The target is a DUF86 domain-containing protein from Actinomycetota.

Target sequence: MRNDRDRLLDMVEMCDLLIAHASDPDVLATDPVVQAAAQRWIEVLGEAASHLSDQLRSAHPEIPWREIVGTRVILAHAYFHIDQDIIGDLVQRDIPALRRQLQQVLDNDQSD

Starting nanobody, numbered sequentially along the chain: EVQLVESGGGLVQAGGSLRLSCVASGITDGGLFIAWYRQPPGNERDWVATILFSTTKYADSVKGRFTVSRDNAKNTLYLQMNSLEPEDTATYYCWDIGSEIWGQGTLVTVSS

Predicted structure:
């Protein structure tokens, strides 16, 4: 349970970095430093999710845990049409929604 | 073990519609059954569509005619195919990026 909170905090931090630095699609399309950072932050997001307990993930079935965990391998397997355009769309829409969901999970677990 | 089962294929006249399903079982962490491919007779498999979270991408040849969607509660990936053309005749596969497992395929035959 303690490890779950640390992993959730890591995930929120990765979401915040993506939102702050990779939200502009022109910057993401043209800046190789931002591209590399965004890909790494998405990978870390997925890795953190992979270490969450089954208990936590089962308690929040509305969160797409399997898809989140799968982002850890996007860089290693990006040859099937997962590119900067799809990352940009994720940061514009899905990452802010996930960040809010993760914060609600953290807020509910603060009393522990 | 991961298993992917496609269904919904069949014989349809040009201009018609079909809805394919891919049902996943035995999914491990990192299972991303997010893409449809097709293999026309005597040819190699070609990418058709990808969905990751709410973001979708399509091959140019199917854009505007095909729609990929996902139901996480049912572990099911869908491909709605409208305005079918004889060139869409192929065995359609779903693919899991994390395990690199293919389904058995479902045959779509579009007659003129």
């Amino acid at each position: 349970m303690r490890n779950d909170r640390d992993r959730l905090l890591d995930m929120v931090e990765m979401c915040d970095l993506l939102i702050a630095h990779a939200s502009d699609p022109d910057v993401l399309a043209t800046d190789p430093v931002v591209q590399a950072a965004a890909q790494r932050w998405i990978e870390v997001l997925g890795e953190a999710a992979s270490h969450l307990s089954d208990q936590l993930r089962s308690a929040h079935p509305e969160i797409p845990w399997r898809e989140i965990v799968g982002t850890r391998v996007i860089l290693a397997h990006a040859y099937f049409h997962i590119d900067q355009d799809i990352i940009g769309d994720l940061v514009q829409r899905d990452i802010p929604a996930l960040r809010r969901q993760l914060q609600q999970v953290l807020d509910n677990d603060q009393s522990d | 073990e991961v298993q992917l089962v496609e269904s919904g294929g069949g014989l349809v006249q040009a201009g018609g519609s079909l809805r394919l399903s891919c049902v996943a079982s035995g999914i491990t962490d990192g299972g991303l059954f997010i893409a449809w491919y097709r293999q026309p007779p005597g040819n190699e498999r070609d990418w058709v569509a990808t969905i990751l979270f709410s973001t979708t991408k399509y091959a140019d040849s199917v854009k505007g005619r095909f729609t990929v969607s996902r139901d996480n509660a049912k572990n099911t990936l869908y491909l709605q195919m409208n305005s079918l053309e004889p060139e869409d005749t192929a065995t359609y596969y779903c693919w899991d990026i994390g395990s690199e497992i293919w389904g058995q395929g479902t045959l779509v035959t579009v007659s003129s």

All structures here are computed, and every effect on binding is a prediction rather than a measurement.

The starting nanobody is the parent until a mutant surpasses it; throughout, changed residues are the binder's and their partners the target's. The first mutant has threonine in place of Phe53 and leucine in place of Ile97. Phe53, in CDR2, rests among Pro64, Glu67, Ile68, Thr71, Leu90 and Asp94, while Ile97, in CDR3, meets His77. Predicted binding is sharply reduced, and no reliable pose emerges. Threonine may be too small for the ring's site.

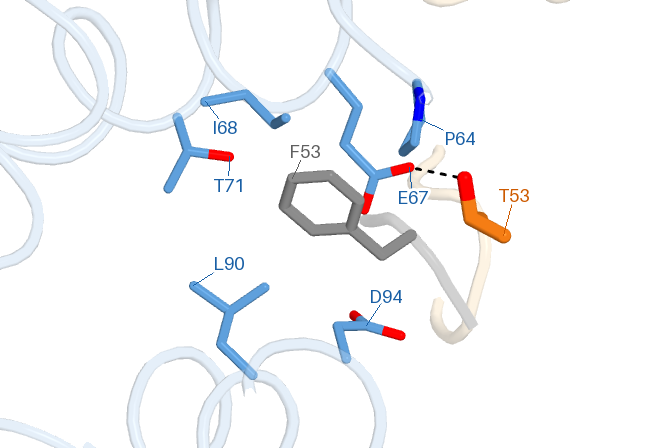
Threonine in place of Phe53 near Ile68 and Leu90, with old side chains gray, new ones orange and target residues blue. Each close-up shows one of several predicted models, with close polar atoms joined by dashes; the description keeps to bonds found in a majority of the models.

The second has tyrosine in place of Gly31, phenylalanine in place of Ile34 and leucine in place of Glu100. Gly31 grazes Arg66, Ile34 grazes Ile82, and Glu100 hydrogen-bonds to His77. The modelled interaction gets much weaker. Without a dependable structure, the cause stays open.

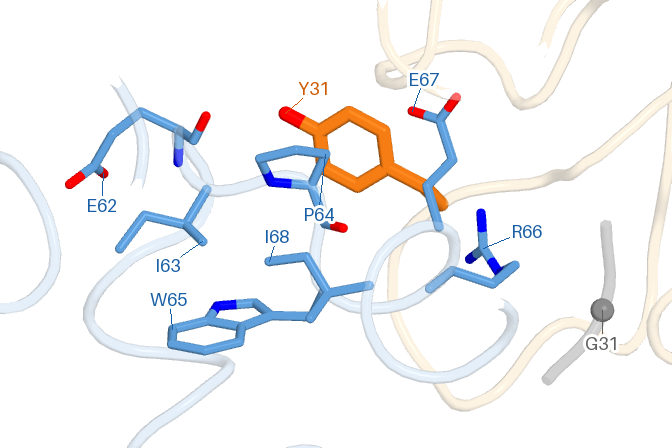
Tyrosine in place of Gly31, laid onto the parent's pose near Trp65 and Arg66.

Next come isoleucine in place of Leu52, which contacts Leu90, and methionine in place of Lys57, which forms a salt bridge with Asp85. Predicted binding is greatly reduced and the pose is uncertain. Methionine's lack of charge is one possible reason.

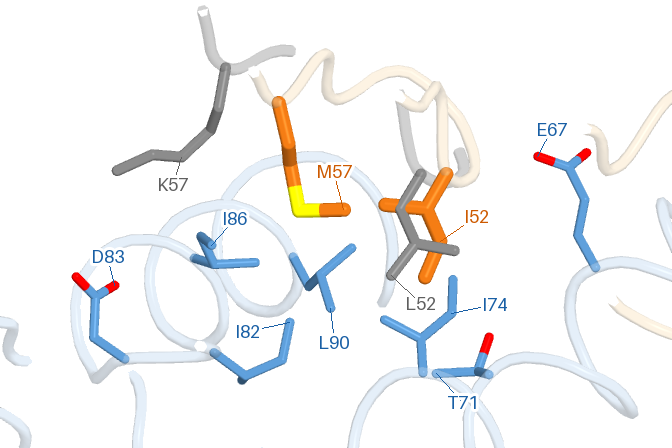
Isoleucine in place of Leu52 and methionine in place of Lys57, near Ile86 and Leu90.

Another mutant combines proline in place of Thr50, tryptophan in place of Phe53 and isoleucine in place of Thr55. Thr50 brushes Ile86, Phe53 sits by Ile68, and Thr55 lies against Ile86 and Asp89. The modelled interaction gets far weaker, with no credible pose. Proline might distort the strand, or tryptophan overfill its site.

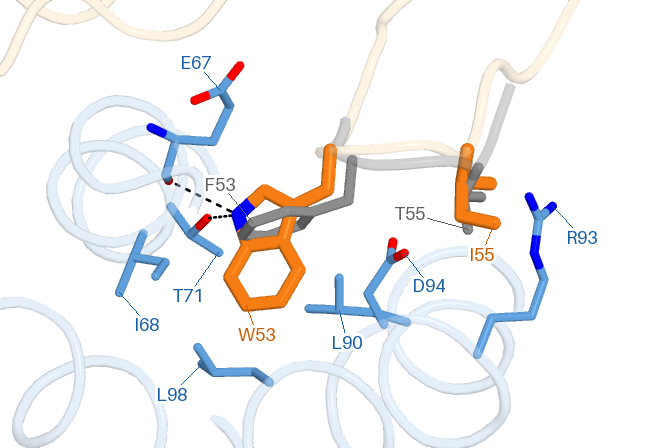
Tryptophan in place of Phe53 and isoleucine in place of Thr55, near Ile68, Leu90 and Asp94.

Aspartate in place of Gly30, a CDR1 residue skirting Arg66, Val69 and Gly70, accompanies leucine in place of Phe53, the ring beside Ile68 and Leu90. Predicted binding is essentially unchanged, and the parent stays. Asp30 pairs with the target's Arg72, while Leu53 keeps Leu90 but loses Ile68 and Thr71. Gain and loss may cancel.

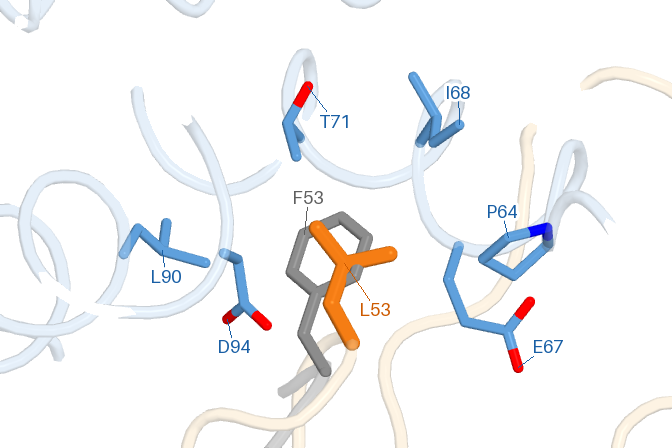
Leucine in place of Phe53, among Pro64, Glu67, Ile68 and Leu90.

With histidine in place of Phe53 and methionine in place of Thr55, the changes affect contacts with Ile68 and Leu90, and with Ile86 and Asp89, respectively. Predicted binding is severely reduced, and the binder cannot be placed reliably. A polar ring may suit those hydrocarbon neighbors poorly.

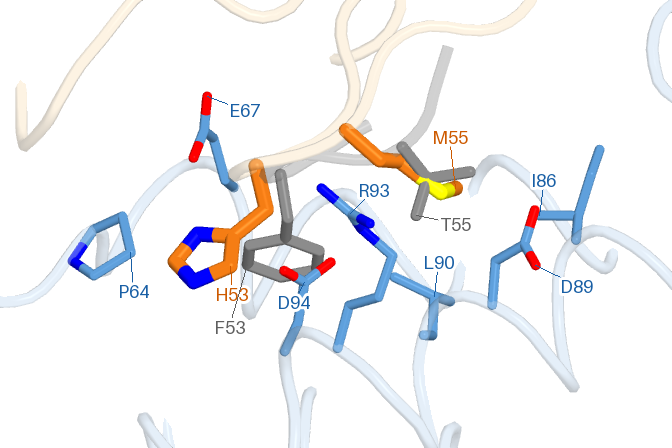
Histidine in place of Phe53 and methionine in place of Thr55, near Glu67, Asp89 and Leu90.

The next mutant has methionine in place of both Gly31, at the edge of Arg66, and Phe53, against Ile68 and Leu90. Predicted binding is about unchanged, so neither is kept. Met31 hydrogen-bonds to Arg66 through its backbone, and Met53 retains Glu67, Ile68 and Asp94. Like leucine, methionine seems hydrophobic and large enough to stand in for the ring.

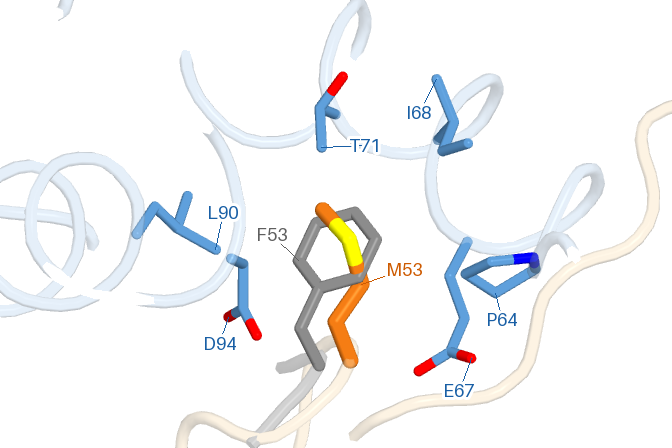
Methionine in place of Phe53, among Glu67, Ile68 and Leu90.

Glutamate in place of Phe53 comes with histidine in place of Ser54 and asparagine in place of Lys57. The old residues respectively contact Ile68 and Leu90, hydrogen-bond to Arg93 and Asp94, and pair with Asp85. The modelled interaction gets much weaker and yields no trustworthy pose. Adding an acid and removing a base plausibly clashes with this acidic surface.

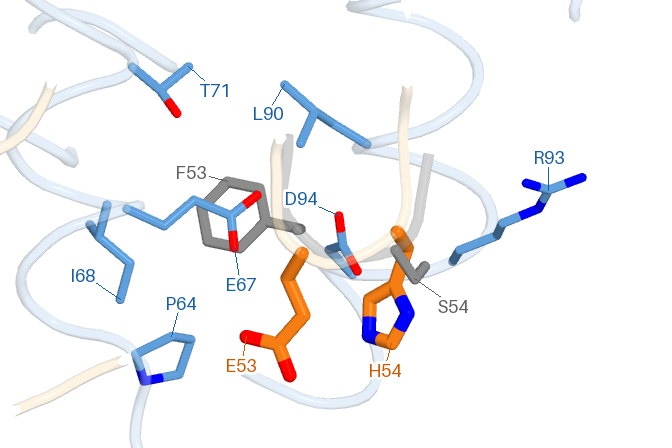
Glutamate in place of Phe53 and histidine in place of Ser54, near Glu67, Arg93 and Asp94.

Valine then appears in place of both Phe33, which has no stable partner, and Thr55, which meets Ile86 and Asp89. Predicted binding is improved, and this mutant becomes the parent. Val33 makes no steady contact either, but Val55 adds Leu90, and the CDR1 backbone gains hydrogen bonds to Arg66. A methyl probably suits Leu90 better than a hydroxyl, though the smaller residue 33 may also help CDR1 settle.

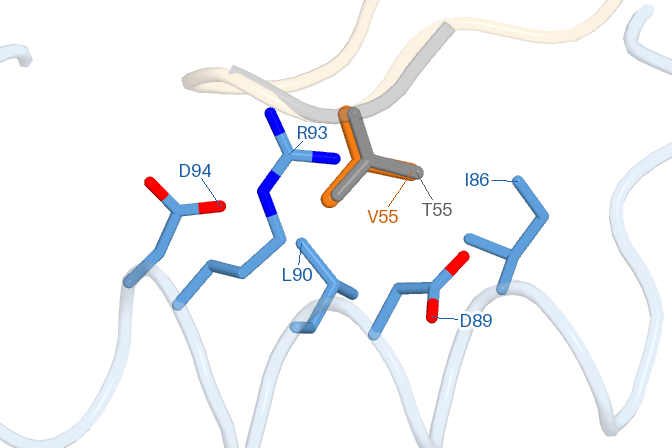
Valine in place of Thr55, beside Ile86, Asp89 and Leu90.

This parent receives tyrosine in place of Asp29, proline in place of Val33 and isoleucine in place of Leu52. Asp29 only skims Arg66 and Val69, Val33 lacks a partner, and Leu52 now contacts Glu67, Ile74 and Leu90. The modelled interaction gets much stronger, and all three changes are carried forward. Tyr29 spreads over Arg57, Ser58, Pro61 and Trp65, Pro33 meets Arg66 and Glu67, and Ile52 lies on Gly70 and Thr71. The binder's Gly30 now hydrogen-bonds, backbone to backbone, with Trp65, Arg66 and Glu67. Proline may brace the loop while tyrosine anchors it, but their contributions cannot be separated.

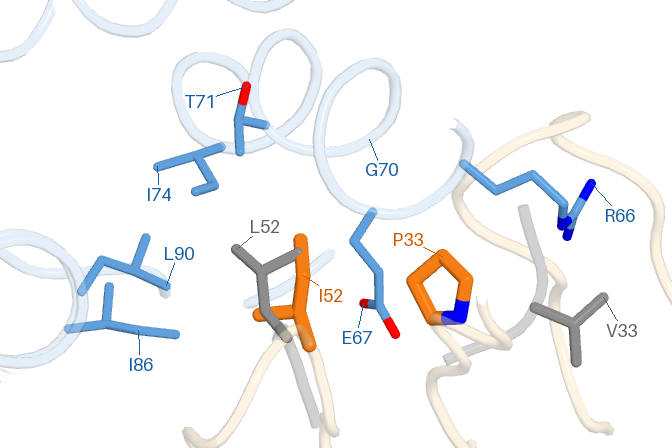
Isoleucine in place of Leu52 and proline in place of Val33, near Arg66, Glu67, Gly70 and Thr71.

The following mutant has phenylalanine in place of Ser54, which hydrogen-bonds to Asp94, and glycine in place of Lys57, now paired with Asp89. Predicted binding is sharply reduced. Phe54 hardly reaches Arg93 and Asp94, and Gly57 has no lasting contact. Losing polar links to both aspartates is the likely cost.

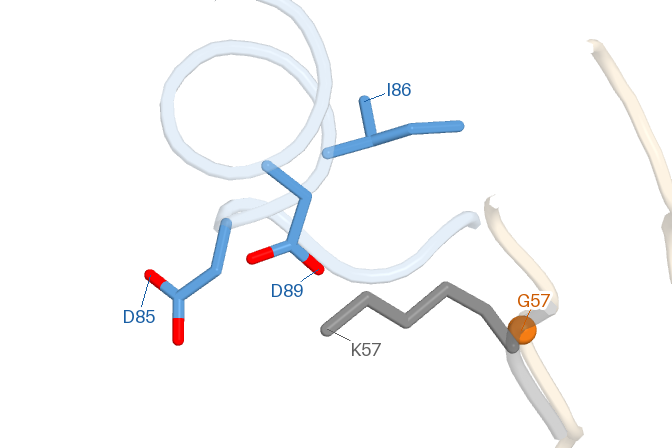
Glycine in place of Lys57, near Asp85, Ile86 and Asp89.

Serine in place of Gly30, whose backbone bonds to Trp65 through Glu67, is combined with aspartate in place of Pro33, which rests on Arg66 and Glu67. The modelled interaction gets far weaker. Ser30 makes only glancing contacts, and Asp33 lies close to the target's Glu67. Repulsion between these acids may unseat the loop.

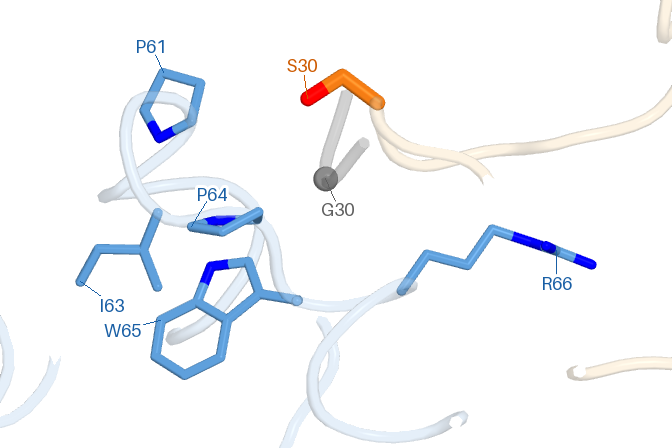
Serine in place of Gly30, near Pro61, Pro64 and Arg66.

Leucine in place of Pro33, the neighbor of Arg66 and Glu67, joins serine in place of Val55, which covers Ile86, Asp89 and Leu90. Predicted binding is greatly reduced. Leu33 reaches Gly70 and Ile74, but CDR1 loses backbone bonds to Glu67, and Ser55 keeps only a hydrogen bond to Asp89. The new contacts apparently cannot replace the loop's fit and valine's hydrophobic surface.

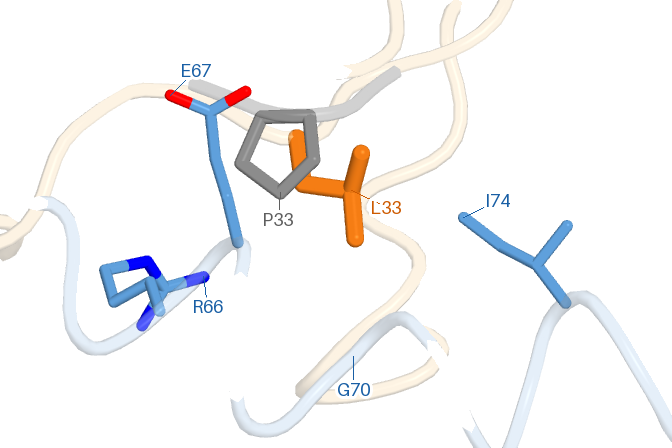
Leucine in place of Pro33, near Glu67, Gly70 and Ile74.

Next are glutamine in place of Tyr29, which spans Arg57 to Trp65, and tryptophan in place of Ala35, which touches Phe80. The modelled interaction gets weaker. Gln29 bonds to the backbone of Arg57 and keeps Pro61 but loses Trp65; Trp35 meets Ile74, while the binder's Trp47 leaves Phe80. Lost aromatic contact at either site could be responsible.

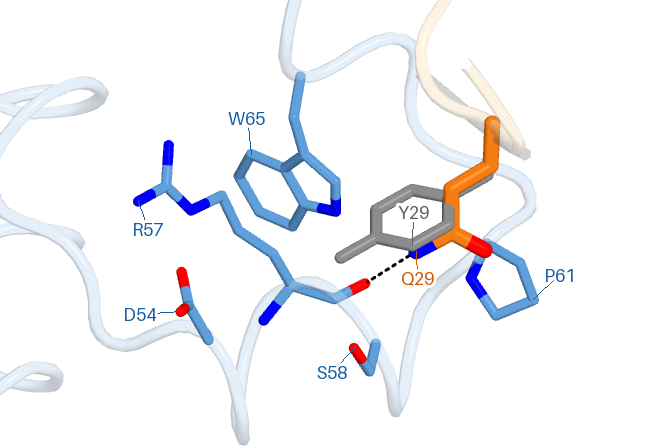
Glutamine in place of Tyr29, near Arg57, Pro61 and Trp65.

Isoleucine in place of Leu32, whose backbone bonds to Glu67, is paired with alanine in place of Asp96, a salt-bridge partner of Arg66. Predicted binding is much reduced. The pose shifts, with Ile32 against Arg66 and Glu67 and Ala96 making no steady contact. The missing charge pair may have helped hold the binder in position.

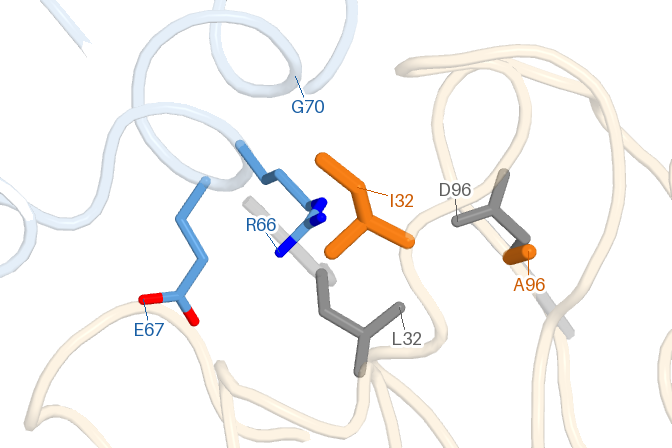
Isoleucine in place of Leu32 and alanine in place of Asp96, near Arg66 and Glu67, with the parent laid onto the new pose.

Three starting residues return as aspartate in place of Tyr29, phenylalanine in place of Pro33 and threonine in place of Val55. The outgoing residues cover Arg57 and Trp65, Arg66 and Glu67, and Ile86 and Leu90, respectively. The modelled interaction gets much weaker. Asp29 pairs with Arg57, Phe33 reaches Ile74 and Thr55 bonds to Asp94, but the binder's Gly30 loses its backbone bonds. A close CDR1 fit seems worth more than these replacements.

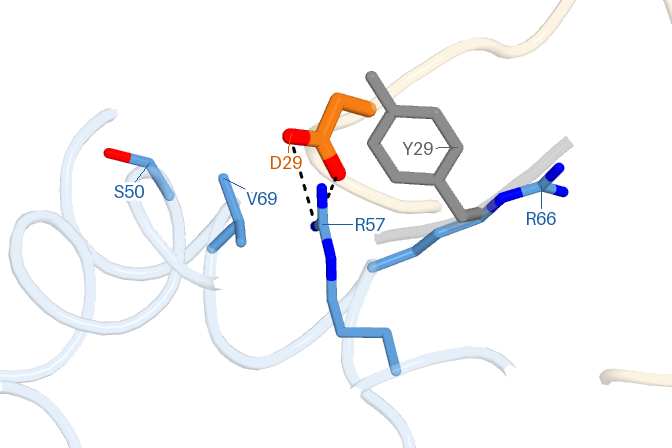
Aspartate in place of Tyr29, near Arg57 and Arg66, with the parent laid onto the new pose.

Serine in place of Gly30, backbone-bonded to Trp65 through Glu67, now accompanies tryptophan in place of Ile52, which lies on Gly70 and Thr71. Predicted binding is steeply reduced. Trp52 reaches Ile74, Ile82 and Leu90, yet Ser30 merely brushes Arg66. The bulky ring may prop the binder away from the target.

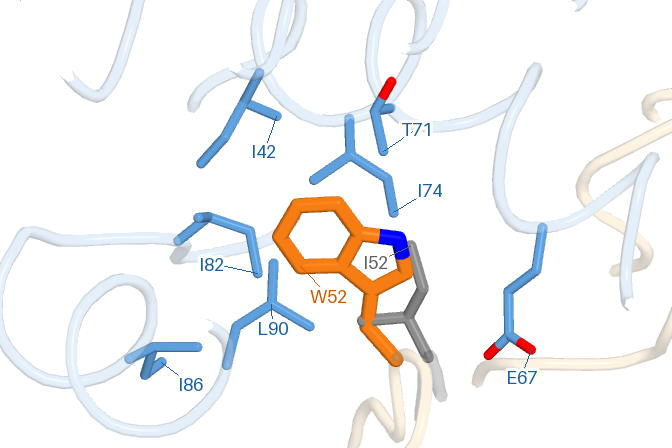
Tryptophan in place of Ile52, among Thr71, Ile74, Ile82 and Leu90.

Arginine in place of Gly30 and proline in place of Ala35 alter residues that meet the Trp65 to Glu67 backbone and Phe80, respectively. The modelled interaction gets far weaker, leaving the pose unresolved. Arginine may crowd the loop, or proline disturb the binder's strand.

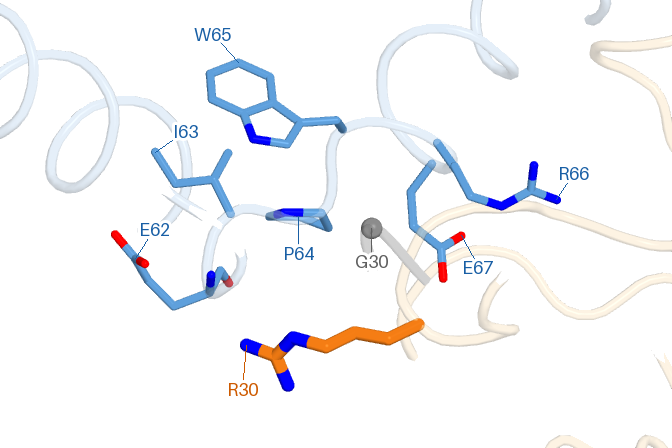
Arginine in place of Gly30, laid onto the parent's pose near Pro64, Trp65 and Arg66.

Another mutant pairs serine in place of Gly30, at the same backbone contact, with alanine in place of Gly98, which grazes Arg66 and Val69. Predicted binding is improved, and both changes are kept. Ser30 retains backbone bonds to Trp65 and Arg66 and adds hydrogen bonds to the backbone of Pro61 and Ile63. Ala98 rests against Arg66, and the binder's Tyr29 gains a hydrogen bond to Asp54. Serine evidently can fit, which suggests that its earlier companions, Asp33 and Trp52, prevented it from seating.

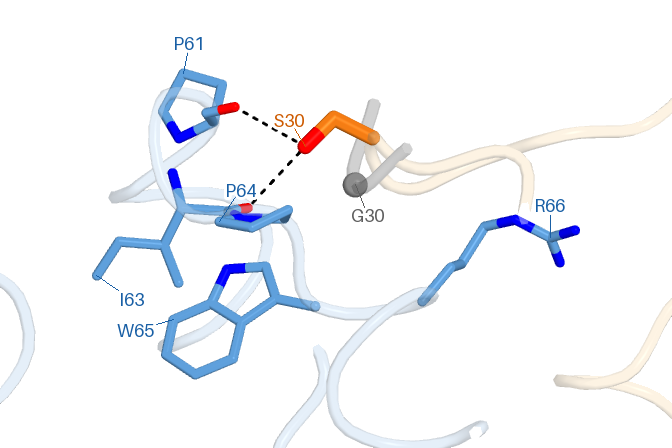
Serine in place of Gly30, beside Pro61, Ile63, Trp65 and Arg66.

This mutant is the best overall, with a confidently modelled interface and predicted binding far stronger than at the start.

Final nanobody: EVQLVESGGGLVQAGGSLRLSCVASGITYSGLPIAWYRQPPGNERDWVATIIFSVTKYADSVKGRFTVSRDNAKNTLYLQMNSLEPEDTATYYCWDIASEIWGQGTLVTVSS

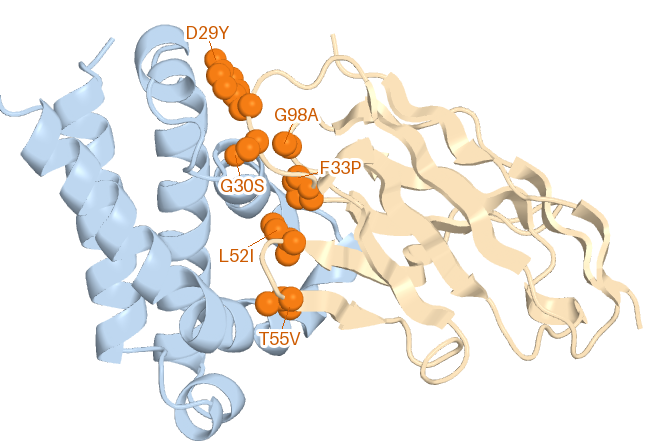
The final complex, with the target pale blue, the binder pale orange and side chains differing from the start as orange spheres.

The predictions favor a binder whose CDR1 backbone lies close against the target's Trp65, Arg66 and Glu67. In the binder, that fit goes with aromatic Tyr29, glycine or serine at 30 and proline at 33, while Asp96 and Ala98 flank the target's Arg66. CDR2 is best served by moderately sized Ile52, a substantial hydrophobic residue at 53 facing the target's Ile68 and Leu90, and valine at 55. The binder's Ser54 and Lys57 supply a hydrogen bond and a positive charge to the target's Asp94 and Asp89.

Since changes always came in groups, the cautions are inferences. The predictions argue against an acid at binder position 33, tryptophan at 52, polar residues or tryptophan at 53, proline at 35 or 50, and removal of the charges at 57 and 96. Above all, they disfavor extra side-chain contacts that come at the expense of the CDR1 backbone bonds.